# Reading a nanobody interface on a YCII-related protein

The target is a bacterial YCII-related domain-containing protein, and the binder is a nanobody, a single antibody domain.

Target sequence: MRYCLLLTAPEPAAGEISEEEMTSFQQAYQSYAASLEAAGVLRSADVLHPSSATTTVSMRTGSLQVQDGPFADTKEALAGVFVIDVADLDAALAWAEQCPGAQYGTIEIRPTAAAFLDGAWVR

Starting nanobody: QVQLVESGGGLVRTGGSLRLSCAASGSISRGAWTKWYRQAPGLQREWIATIVGPNFAIYASSVEGRFTGSRENEETVYLYLNNLEPEDTAVYYCEVLDLLRRESYWGQGTQVTVSS

Co-folded model of the target and the binder:
């Protein structure tokens, strides 16, 4: 079954993290992604830019609304997404527990209802 | 207002071990990170460790494999210094970086002296 692992965490401001610290974080996520790939369960992995780089788009009012910045001003932000294909929720939970982001943030494990693959929706 | 106190420093011989603690006098948010620095006489302050979760810490290459950080509870973080060498002699500082409140707190430091 396909699961989205959605990482939400507090964001350091510019200058709060040294270049060496950032490199160490990147290495931890490199190792995690490599372990998912070696197990054959990784489908995609995306680490997002800071939430200040967000643009929102809405037509809910009947006209185009475009704004810079996140939809809601929150203390924590979506920082990354891992998409995995594993047997069940227990397997997804085991992988989420090993994610570095589980130590300083929260991983939402969301089963995929449908994915658009090779020109069609797959359930 | 949060105040930090480092403790556990002292004099040890080469190859010895110490446990430093960083203790807060108030509530720190769950999003807070604890960072350790050291400053030897005549040198600039050097980052050595960042503890961001119960089982996740990152270290400077100069101390990796010898130093281990851990969070004991919401108010106390330890730094275990193993296989100490004379070049580890410095004043050790903790910083608590509260990412949710956008605040940084510093202790006044604890002296570590490693004799040959």

The site combines helices and loops. The target's helices contribute Glu16, Glu20, Glu21, Ser24, Phe25, Ala28, Pro100, Gln103 and Tyr104, and its loops add Pro10, Glu11, Pro12, Ala13, Ile17, Lys75 and Glu76. The nanobody meets this surface with its three variable loops, CDR1 to CDR3, and some framework. Numbering runs sequentially along each chain and follows no antibody scheme.

Every structure and binding effect here is computed, and none is measured. Each candidate carries mutations in the nanobody and is compared with the template, the best design up to that point.

## 1. Position 100

Changing leucine 100 to methionine in CDR3 leaves the ranking about the same. The leucine lies against the target's Pro10 and Lys75, while methionine keeps only Lys75. This position seems to tolerate another flexible, nonpolar side chain, but the mutation is not kept.

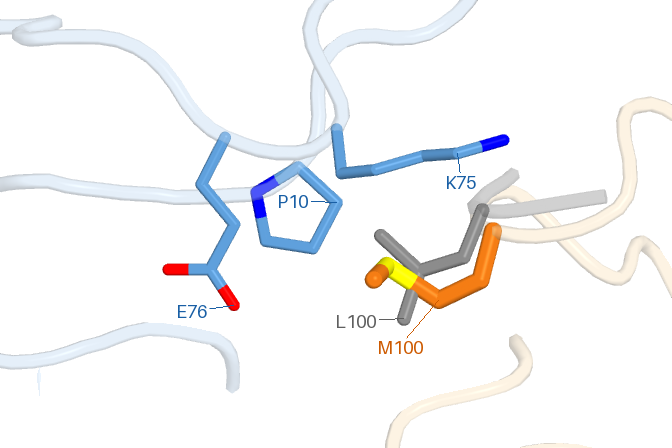
Leucine 100 to methionine near target Pro10, Lys75 and Glu76, with the old side chain gray, the new one orange and target residues blue. Each close-up shows one of several predicted models, with close polar atoms joined by dashes; the text counts only contacts that most of the models share.

## 2. Position 58

Isoleucine 58 to leucine, in CDR2, also has a neutral predicted effect. Both isomers rest on target Ser24 and Phe25, although leucine gives up the contact with Glu21. Preserving size and hydrophobicity appears to be enough here. The template keeps its isoleucine.

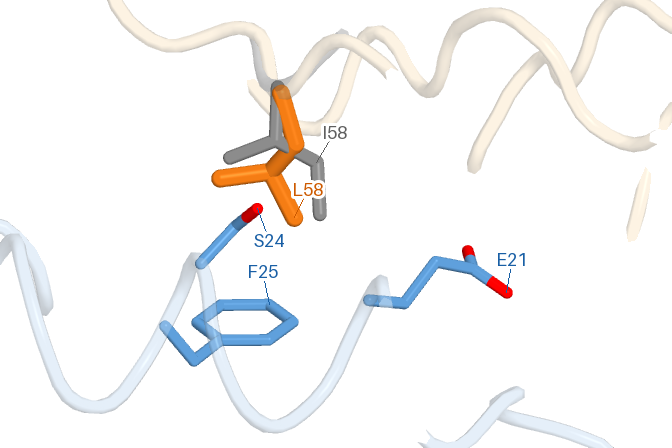
Isoleucine 58 to leucine beside target Glu21, Ser24 and Phe25.

## 3. Position 35

With lysine 35 to glutamine in CDR1, computed binding goes down. Glutamine preserves the hydrogen bond to the backbone of target Glu16 but, being neutral, cannot form lysine's salt bridge with Glu21. A new hydrogen bond from the binder's Ser61 to target Glu20 does not compensate. The positive charge probably matters among these glutamates, and the lysine stays.

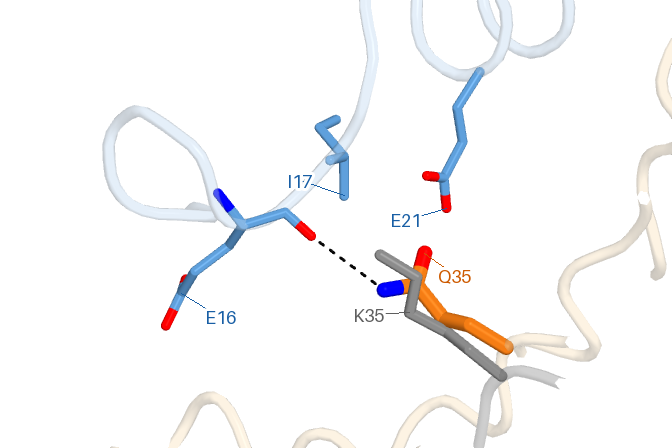
Lysine 35 to glutamine among target Glu16, Ile17 and Glu21.

## 4. Positions 52, 58 and 97

This candidate combines valine 52 to threonine, isoleucine 58 to tryptophan and leucine 97 to histidine, and it ranks far lower. No reliable pose emerges. In the template, Val52 and Ile58 both touch target Phe25, while Leu97 lies against Glu16. Adding polarity and bulk around the phenylalanine could disrupt that packing, but the three effects cannot be separated.

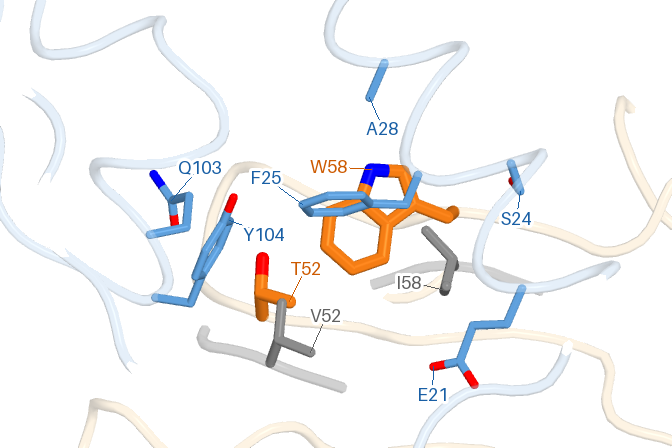
Isoleucine 58 to tryptophan and valine 52 to threonine near target Glu21, Ser24, Phe25 and Tyr104.

## 5. Positions 55 and 56

Asparagine 55 to aspartate and phenylalanine 56 to tyrosine, both in CDR2, together rank higher. Residue 55 keeps its backbone hydrogen bond to target Gln103. The tyrosine ring still meets the target's Phe25, Pro100, Gln103 and Tyr104, though no longer Ala28. Nearby, the binder's Val52 loses target Phe25 and its Ile58 loses Glu21.

These contacts do not explain the gain, and neither mutation can take sole credit. Both go into the new template.

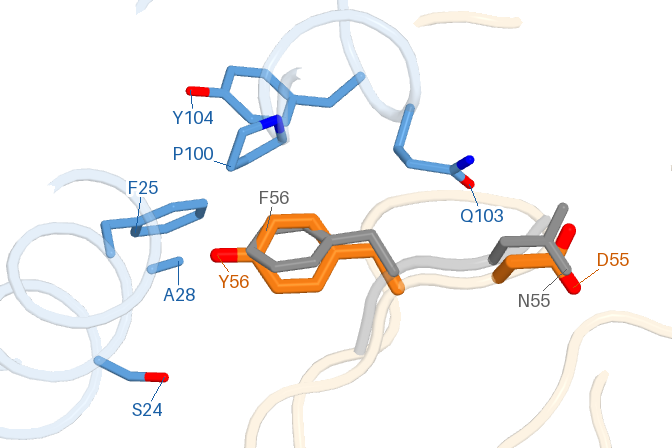
Phenylalanine 56 to tyrosine and asparagine 55 to aspartate near target Phe25, Pro100, Gln103 and Tyr104.

## 6. Position 53

For glycine 53 to alanine in CDR2, the predicted effect is negative. Glycine only grazes target Gln103, whereas alanine packs against it, and the binder's Val52 regains target Phe25. However, the backbone hydrogen bond from Asp55 to target Gln103 disappears. Even a methyl group may be enough to displace this loop, so the glycine remains.

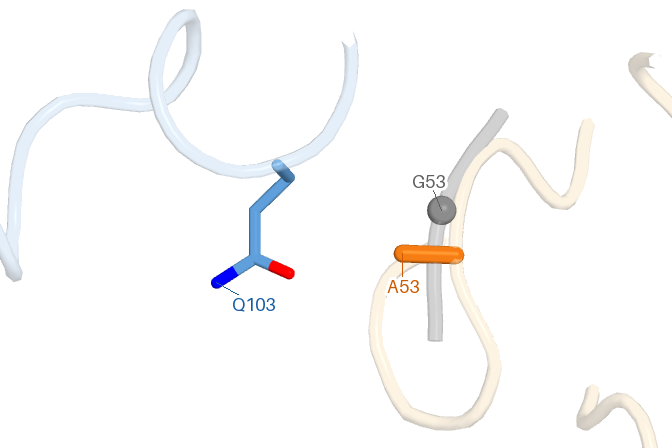
Glycine 53 to alanine next to target Gln103.

## 7. Positions 32, 97 and 101

Here the mutations are alanine 32 to serine in CDR1, with leucine 97 to arginine and arginine 101 to lysine in CDR3. Computed binding goes up. Residues 32 and 101 make no lasting contact before or after. Arg97 lies along target Glu16 as the leucine did, and adds a salt bridge to it. The binder's Leu99 also reaches that glutamate, while Val52 and Ile58 recover target Phe25 and Glu21, respectively.

The new charge pair is the most plausible cause, though it is not tested alone. All three mutations are carried forward.

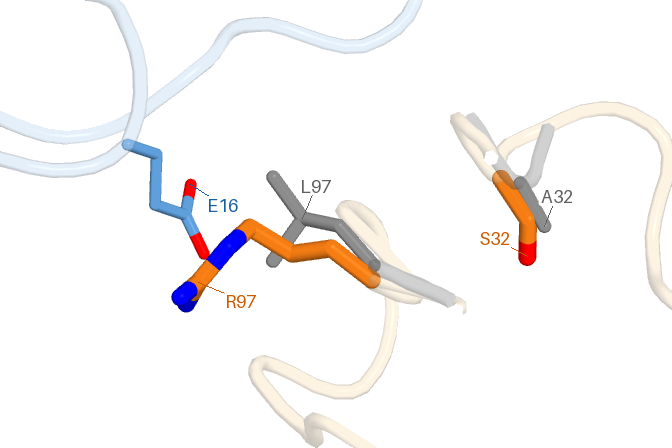
Leucine 97 to arginine and alanine 32 to serine, shown with target Glu16.

## 8. Position 52

Valine 52 to leucine sends computed binding sharply down. Leucine touches the same target residues, Phe25 and Tyr104, but the binder's Tyr56 loses both, and Asp55 loses its backbone bond to target Gln103. New contacts from Lys35 to target Glu21 and from the Tyr59 backbone to target Ser24 do not make up for this. The longer side chain seems to push its aromatic neighbor off the patch. Valine is retained.

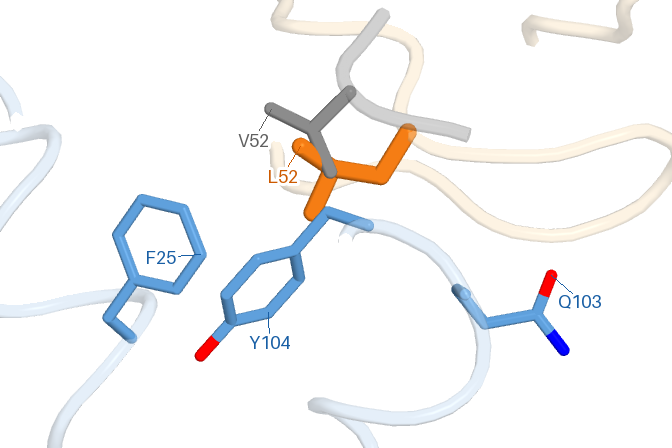
Valine 52 to leucine against target Phe25, Gln103 and Tyr104.

## 9. Positions 56 and 100

Pairing tyrosine 56 to serine with leucine 100 to phenylalanine ranks much lower, and the complex cannot be modelled with confidence. Serine removes the ring that spans the target's Phe25, Pro100, Gln103 and Tyr104, while phenylalanine brings a rigid ring toward target Pro10 and Lys75. The lost aromatic packing is the likelier problem, but either mutation could contribute.

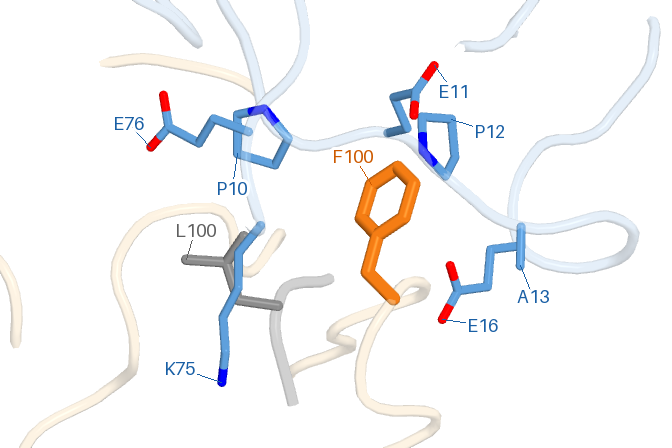
Leucine 100 to phenylalanine, laid onto the template's pose, near target Pro10, Lys75 and Glu76.

## 10. Positions 50, 56 and 99

Threonine 50 to isoleucine, tyrosine 56 to arginine and leucine 99 to phenylalanine have a strongly negative predicted effect. Again the pose is uncertain. Isoleucine lacks the hydroxyl that bonds to target Glu21, arginine brings charge to a largely nonpolar patch, and phenylalanine adds bulk by target Pro10 and Pro12. Any of these could be responsible, and the template stands.

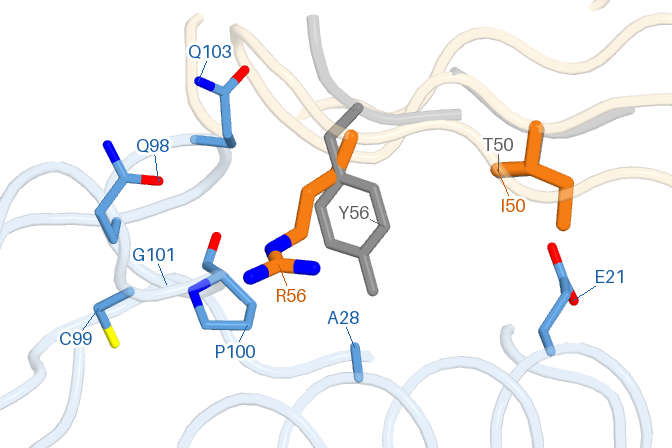
Tyrosine 56 to arginine and threonine 50 to isoleucine, overlaid on the template's pose, near target Glu21, Ala28, Pro100 and Gln103.

## 11. Position 59

Tyrosine 59 to proline, in CDR2, ranks higher. Both residues only brush target Glu20, but the nearby framework residue Ser61 gains a second hydrogen bond to it. Proline restricts the backbone and may hold this segment in a favorable shape, so the benefit is probably indirect. This candidate becomes the template.

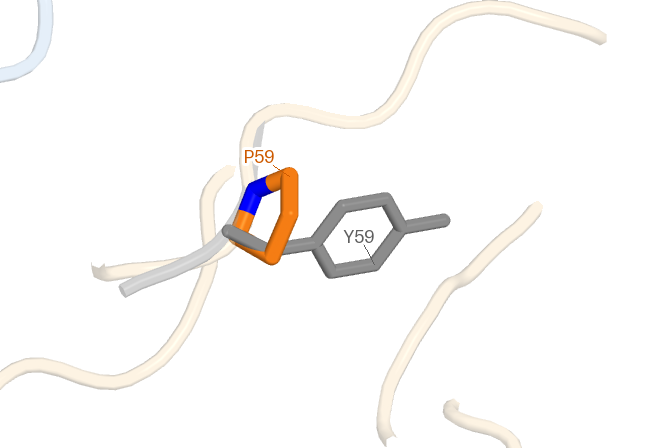
Tyrosine 59 to proline, with no target residue close enough to be drawn.

## 12. Positions 58 and 97

Computed binding goes far down with isoleucine 58 to valine and arginine 97 to tyrosine. Valine keeps target Ser24 and Phe25 but loses Glu21. Tyrosine packs against target Pro12 and Glu16 and bonds to the Ala13 backbone, yet the salt bridge is gone.

CDR2 also rearranges much as in candidate 8: Tyr56 leaves target Phe25 and Tyr104, and Asp55 loses its bond to target Gln103. Both the missing charge and the smaller side chain at 58 may play a part. Neither mutation is kept.

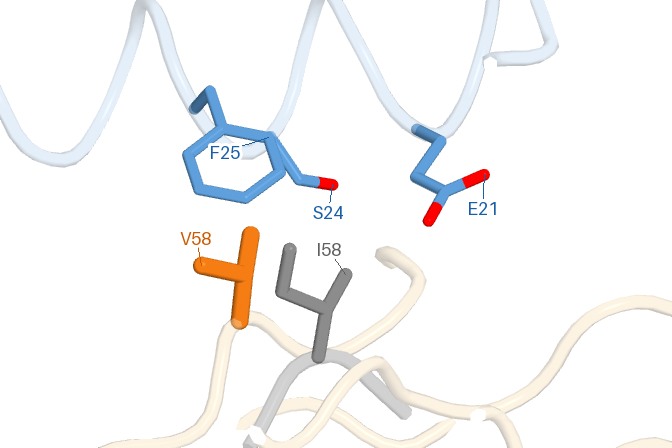
Isoleucine 58 to valine beside target Glu21, Ser24 and Phe25.

## 13. Positions 97 and 100

Arginine 97 to tyrosine, now with leucine 100 to tyrosine, ranks far lower. Tyr97 trades the salt bridge to target Glu16 for a hydrogen bond, and the binder's Leu99 loses that glutamate. Tyr100 keeps target Pro10 and Lys75 and adds packing and a hydrogen bond with Glu76, without rescuing the design. Two large drops now share the loss of Arg97, which suggests that its charge matters, although each includes a second mutation.

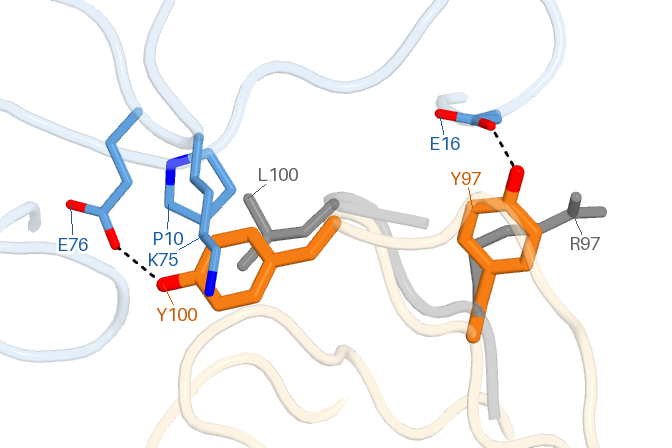
Leucine 100 to tyrosine and arginine 97 to tyrosine near target Pro10, Glu16, Lys75 and Glu76.

## 14. Positions 33 and 100

The predicted effect of tryptophan 33 to leucine with leucine 100 to methionine is negative. In CDR1, the broad tryptophan ring covers target Pro12, Ile17 and Phe25, whereas leucine scarcely reaches Ile17. The binder's Tyr56 also loses target Pro100. Methionine touches target Pro10, Lys75 and Glu76, and since it was neutral on the starting design, the missing tryptophan is the probable cause. The template is unchanged.

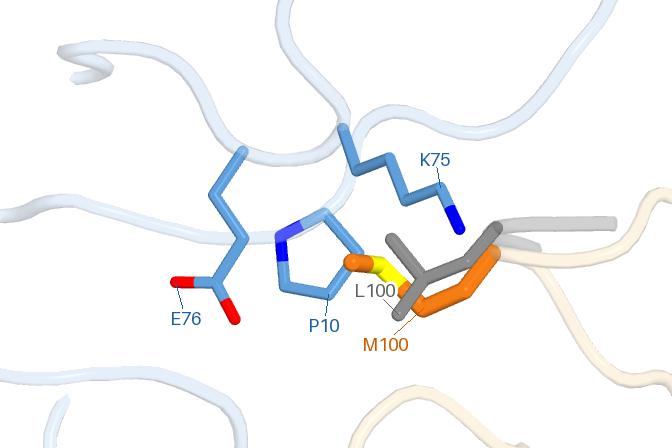
Leucine 100 to methionine near target Pro10, Lys75 and Glu76.

## 15. Position 58

On its own, isoleucine 58 to asparagine ranks far lower and leaves no dependable pose. Isoleucine packs against target Glu21, Ser24 and Phe25. Asparagine is not much smaller, but its polar amide is a poor partner for a phenyl ring. Given that leucine was tolerated, this position appears to need a hydrophobic side chain.

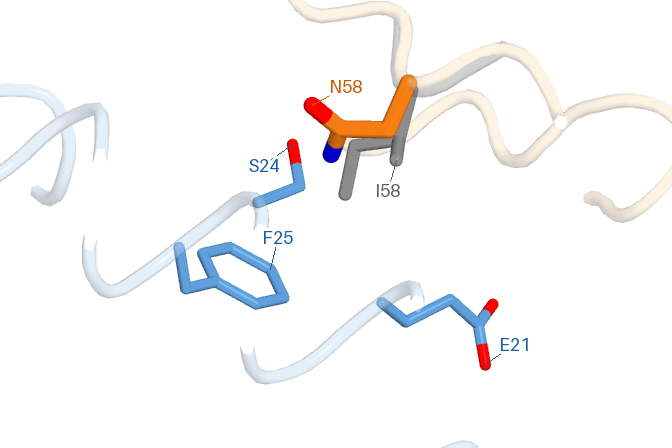
Isoleucine 58 to asparagine, placed on the template's pose, beside target Glu21, Ser24 and Phe25.

## 16. Positions 31, 53 and 58

Glycine 31 to proline, glycine 53 to serine and isoleucine 58 to serine bring computed binding steeply down. The model finds no convincing pose. The two glycines sit at the fringes of target Pro10 and Gln103, respectively, and replacing them limits backbone freedom. Serine at 58 also removes hydrophobic cover from target Phe25. The result fits the single mutations at 53 and 58, without showing which change dominates.

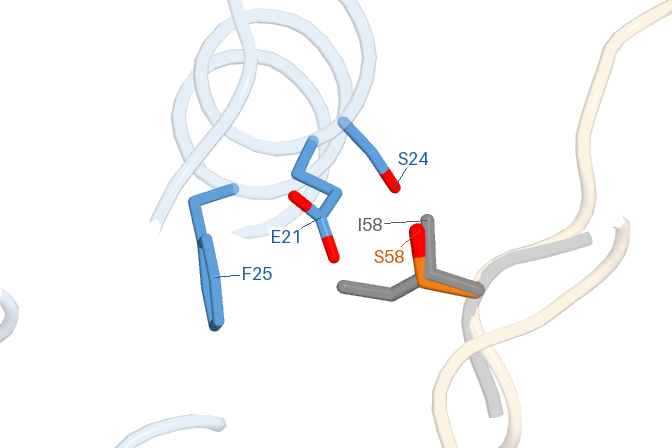
Isoleucine 58 to serine, superposed on the template's pose, near target Glu21, Ser24 and Phe25.

## 17. Positions 59 and 102

A candidate with proline 59 to glycine and arginine 102 to valine ranks much lower. In CDR3, Arg102 bonds to the backbone of target Glu11, packs against Ala13 and forms a salt bridge with Glu16. Valine does none of this, and the binder's Leu99 also slips off that glutamate. Glycine, meanwhile, removes proline's backbone restraint. The contacts point mainly to the arginine, but both mutations may be costly.

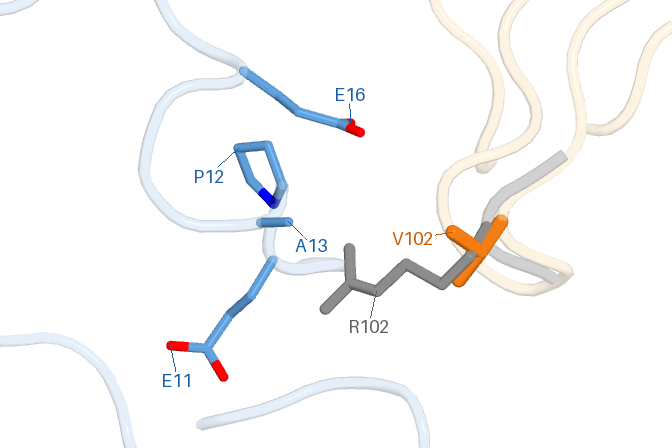
Arginine 102 to valine near target Glu11, Pro12, Ala13 and Glu16.

## 18. Positions 97, 99 and 102

For arginine 97 to aspartate, leucine 99 to aspartate and arginine 102 to glycine, the predicted effect is strongly negative. No trustworthy pose remains. CDR3 loses both salt-bridge partners of target Glu16, along with the leucine that covers target Pro10 and Pro12. Two new carboxylates would also be expected to repel this acidic surface. The mutations are discarded.

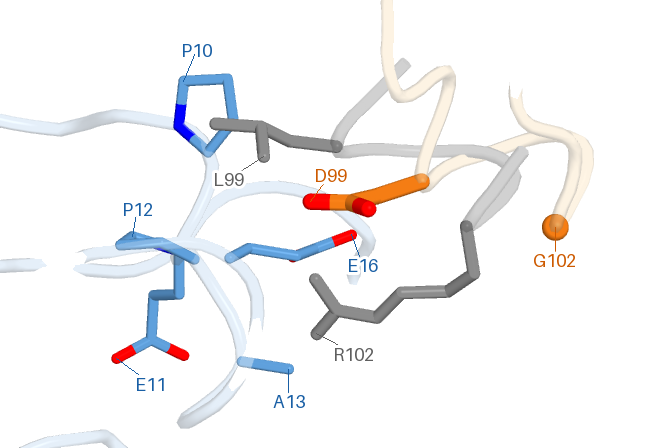
Leucine 99 to aspartate and arginine 102 to glycine, laid onto the template's pose, near target Pro10, Glu11, Pro12 and Glu16.

## 19. Position 31

With glycine 31 to valine in CDR1, the candidate ranks lower. Valine packs against target Pro10, which glycine hardly reaches, and the Tyr56 backbone gains a bond to target Gln103. But the binder's Leu100 loses target Pro10, and Leu99 loses Pro12 and Glu16. The added side chain seems to crowd CDR3 away from the target, so the glycine stays.

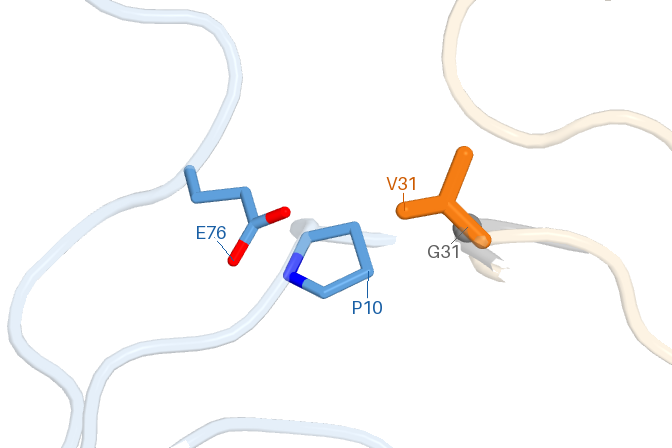
Glycine 31 to valine near target Pro10 and Glu76.

## The resulting design and what the target wants

Candidate 11 is the best overall, ranking far higher than the start, with a confidently predicted interface. It carries Ser32, Asp55, Tyr56, Pro59, Arg97 and Lys101.

Final nanobody: QVQLVESGGGLVRTGGSLRLSCAASGSISRGSWTKWYRQAPGLQREWIATIVGPDYAIPASSVEGRFTGSRENEETVYLYLNNLEPEDTAVYYCEVRDLLKRESYWGQGTQVTVSS

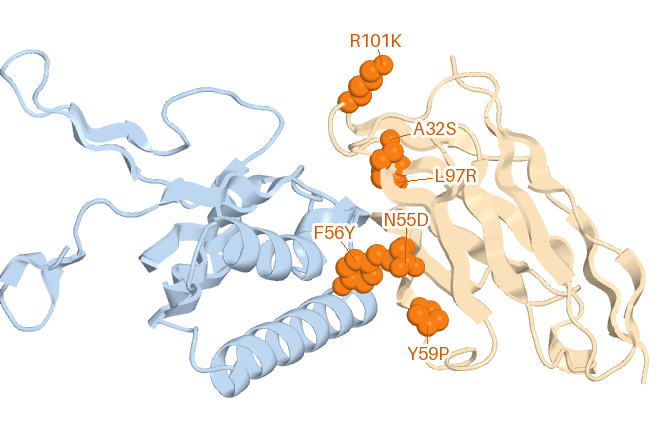
The final complex, with the target pale blue, the binder pale orange and side chains that differ from the start as orange spheres.

The predictions favor positive charge facing the target's glutamates: the binder's Lys35 pairs with Glu21, and its Arg97 and Arg102 with Glu16. The binder's Thr50 and Ser61 add hydrogen bonds to target Glu21 and Glu20, respectively, and its Trp47 packs against both.

Around target Phe25, they favor closely fitted hydrophobic side chains: tryptophan at binder position 33, valine at 52, an aromatic ring at 56, and isoleucine or leucine at 58. Behind these, proline suits position 59. Leucines at 99 and 100 cover the target's proline-rich loop, with methionine tolerated at 100.

The predictions argue against removing those positive charges, making 58 polar, lengthening 52, or replacing the glycines at 31 and 53. On this target, a new contact is of little use if it displaces the neighbors that carry the interface.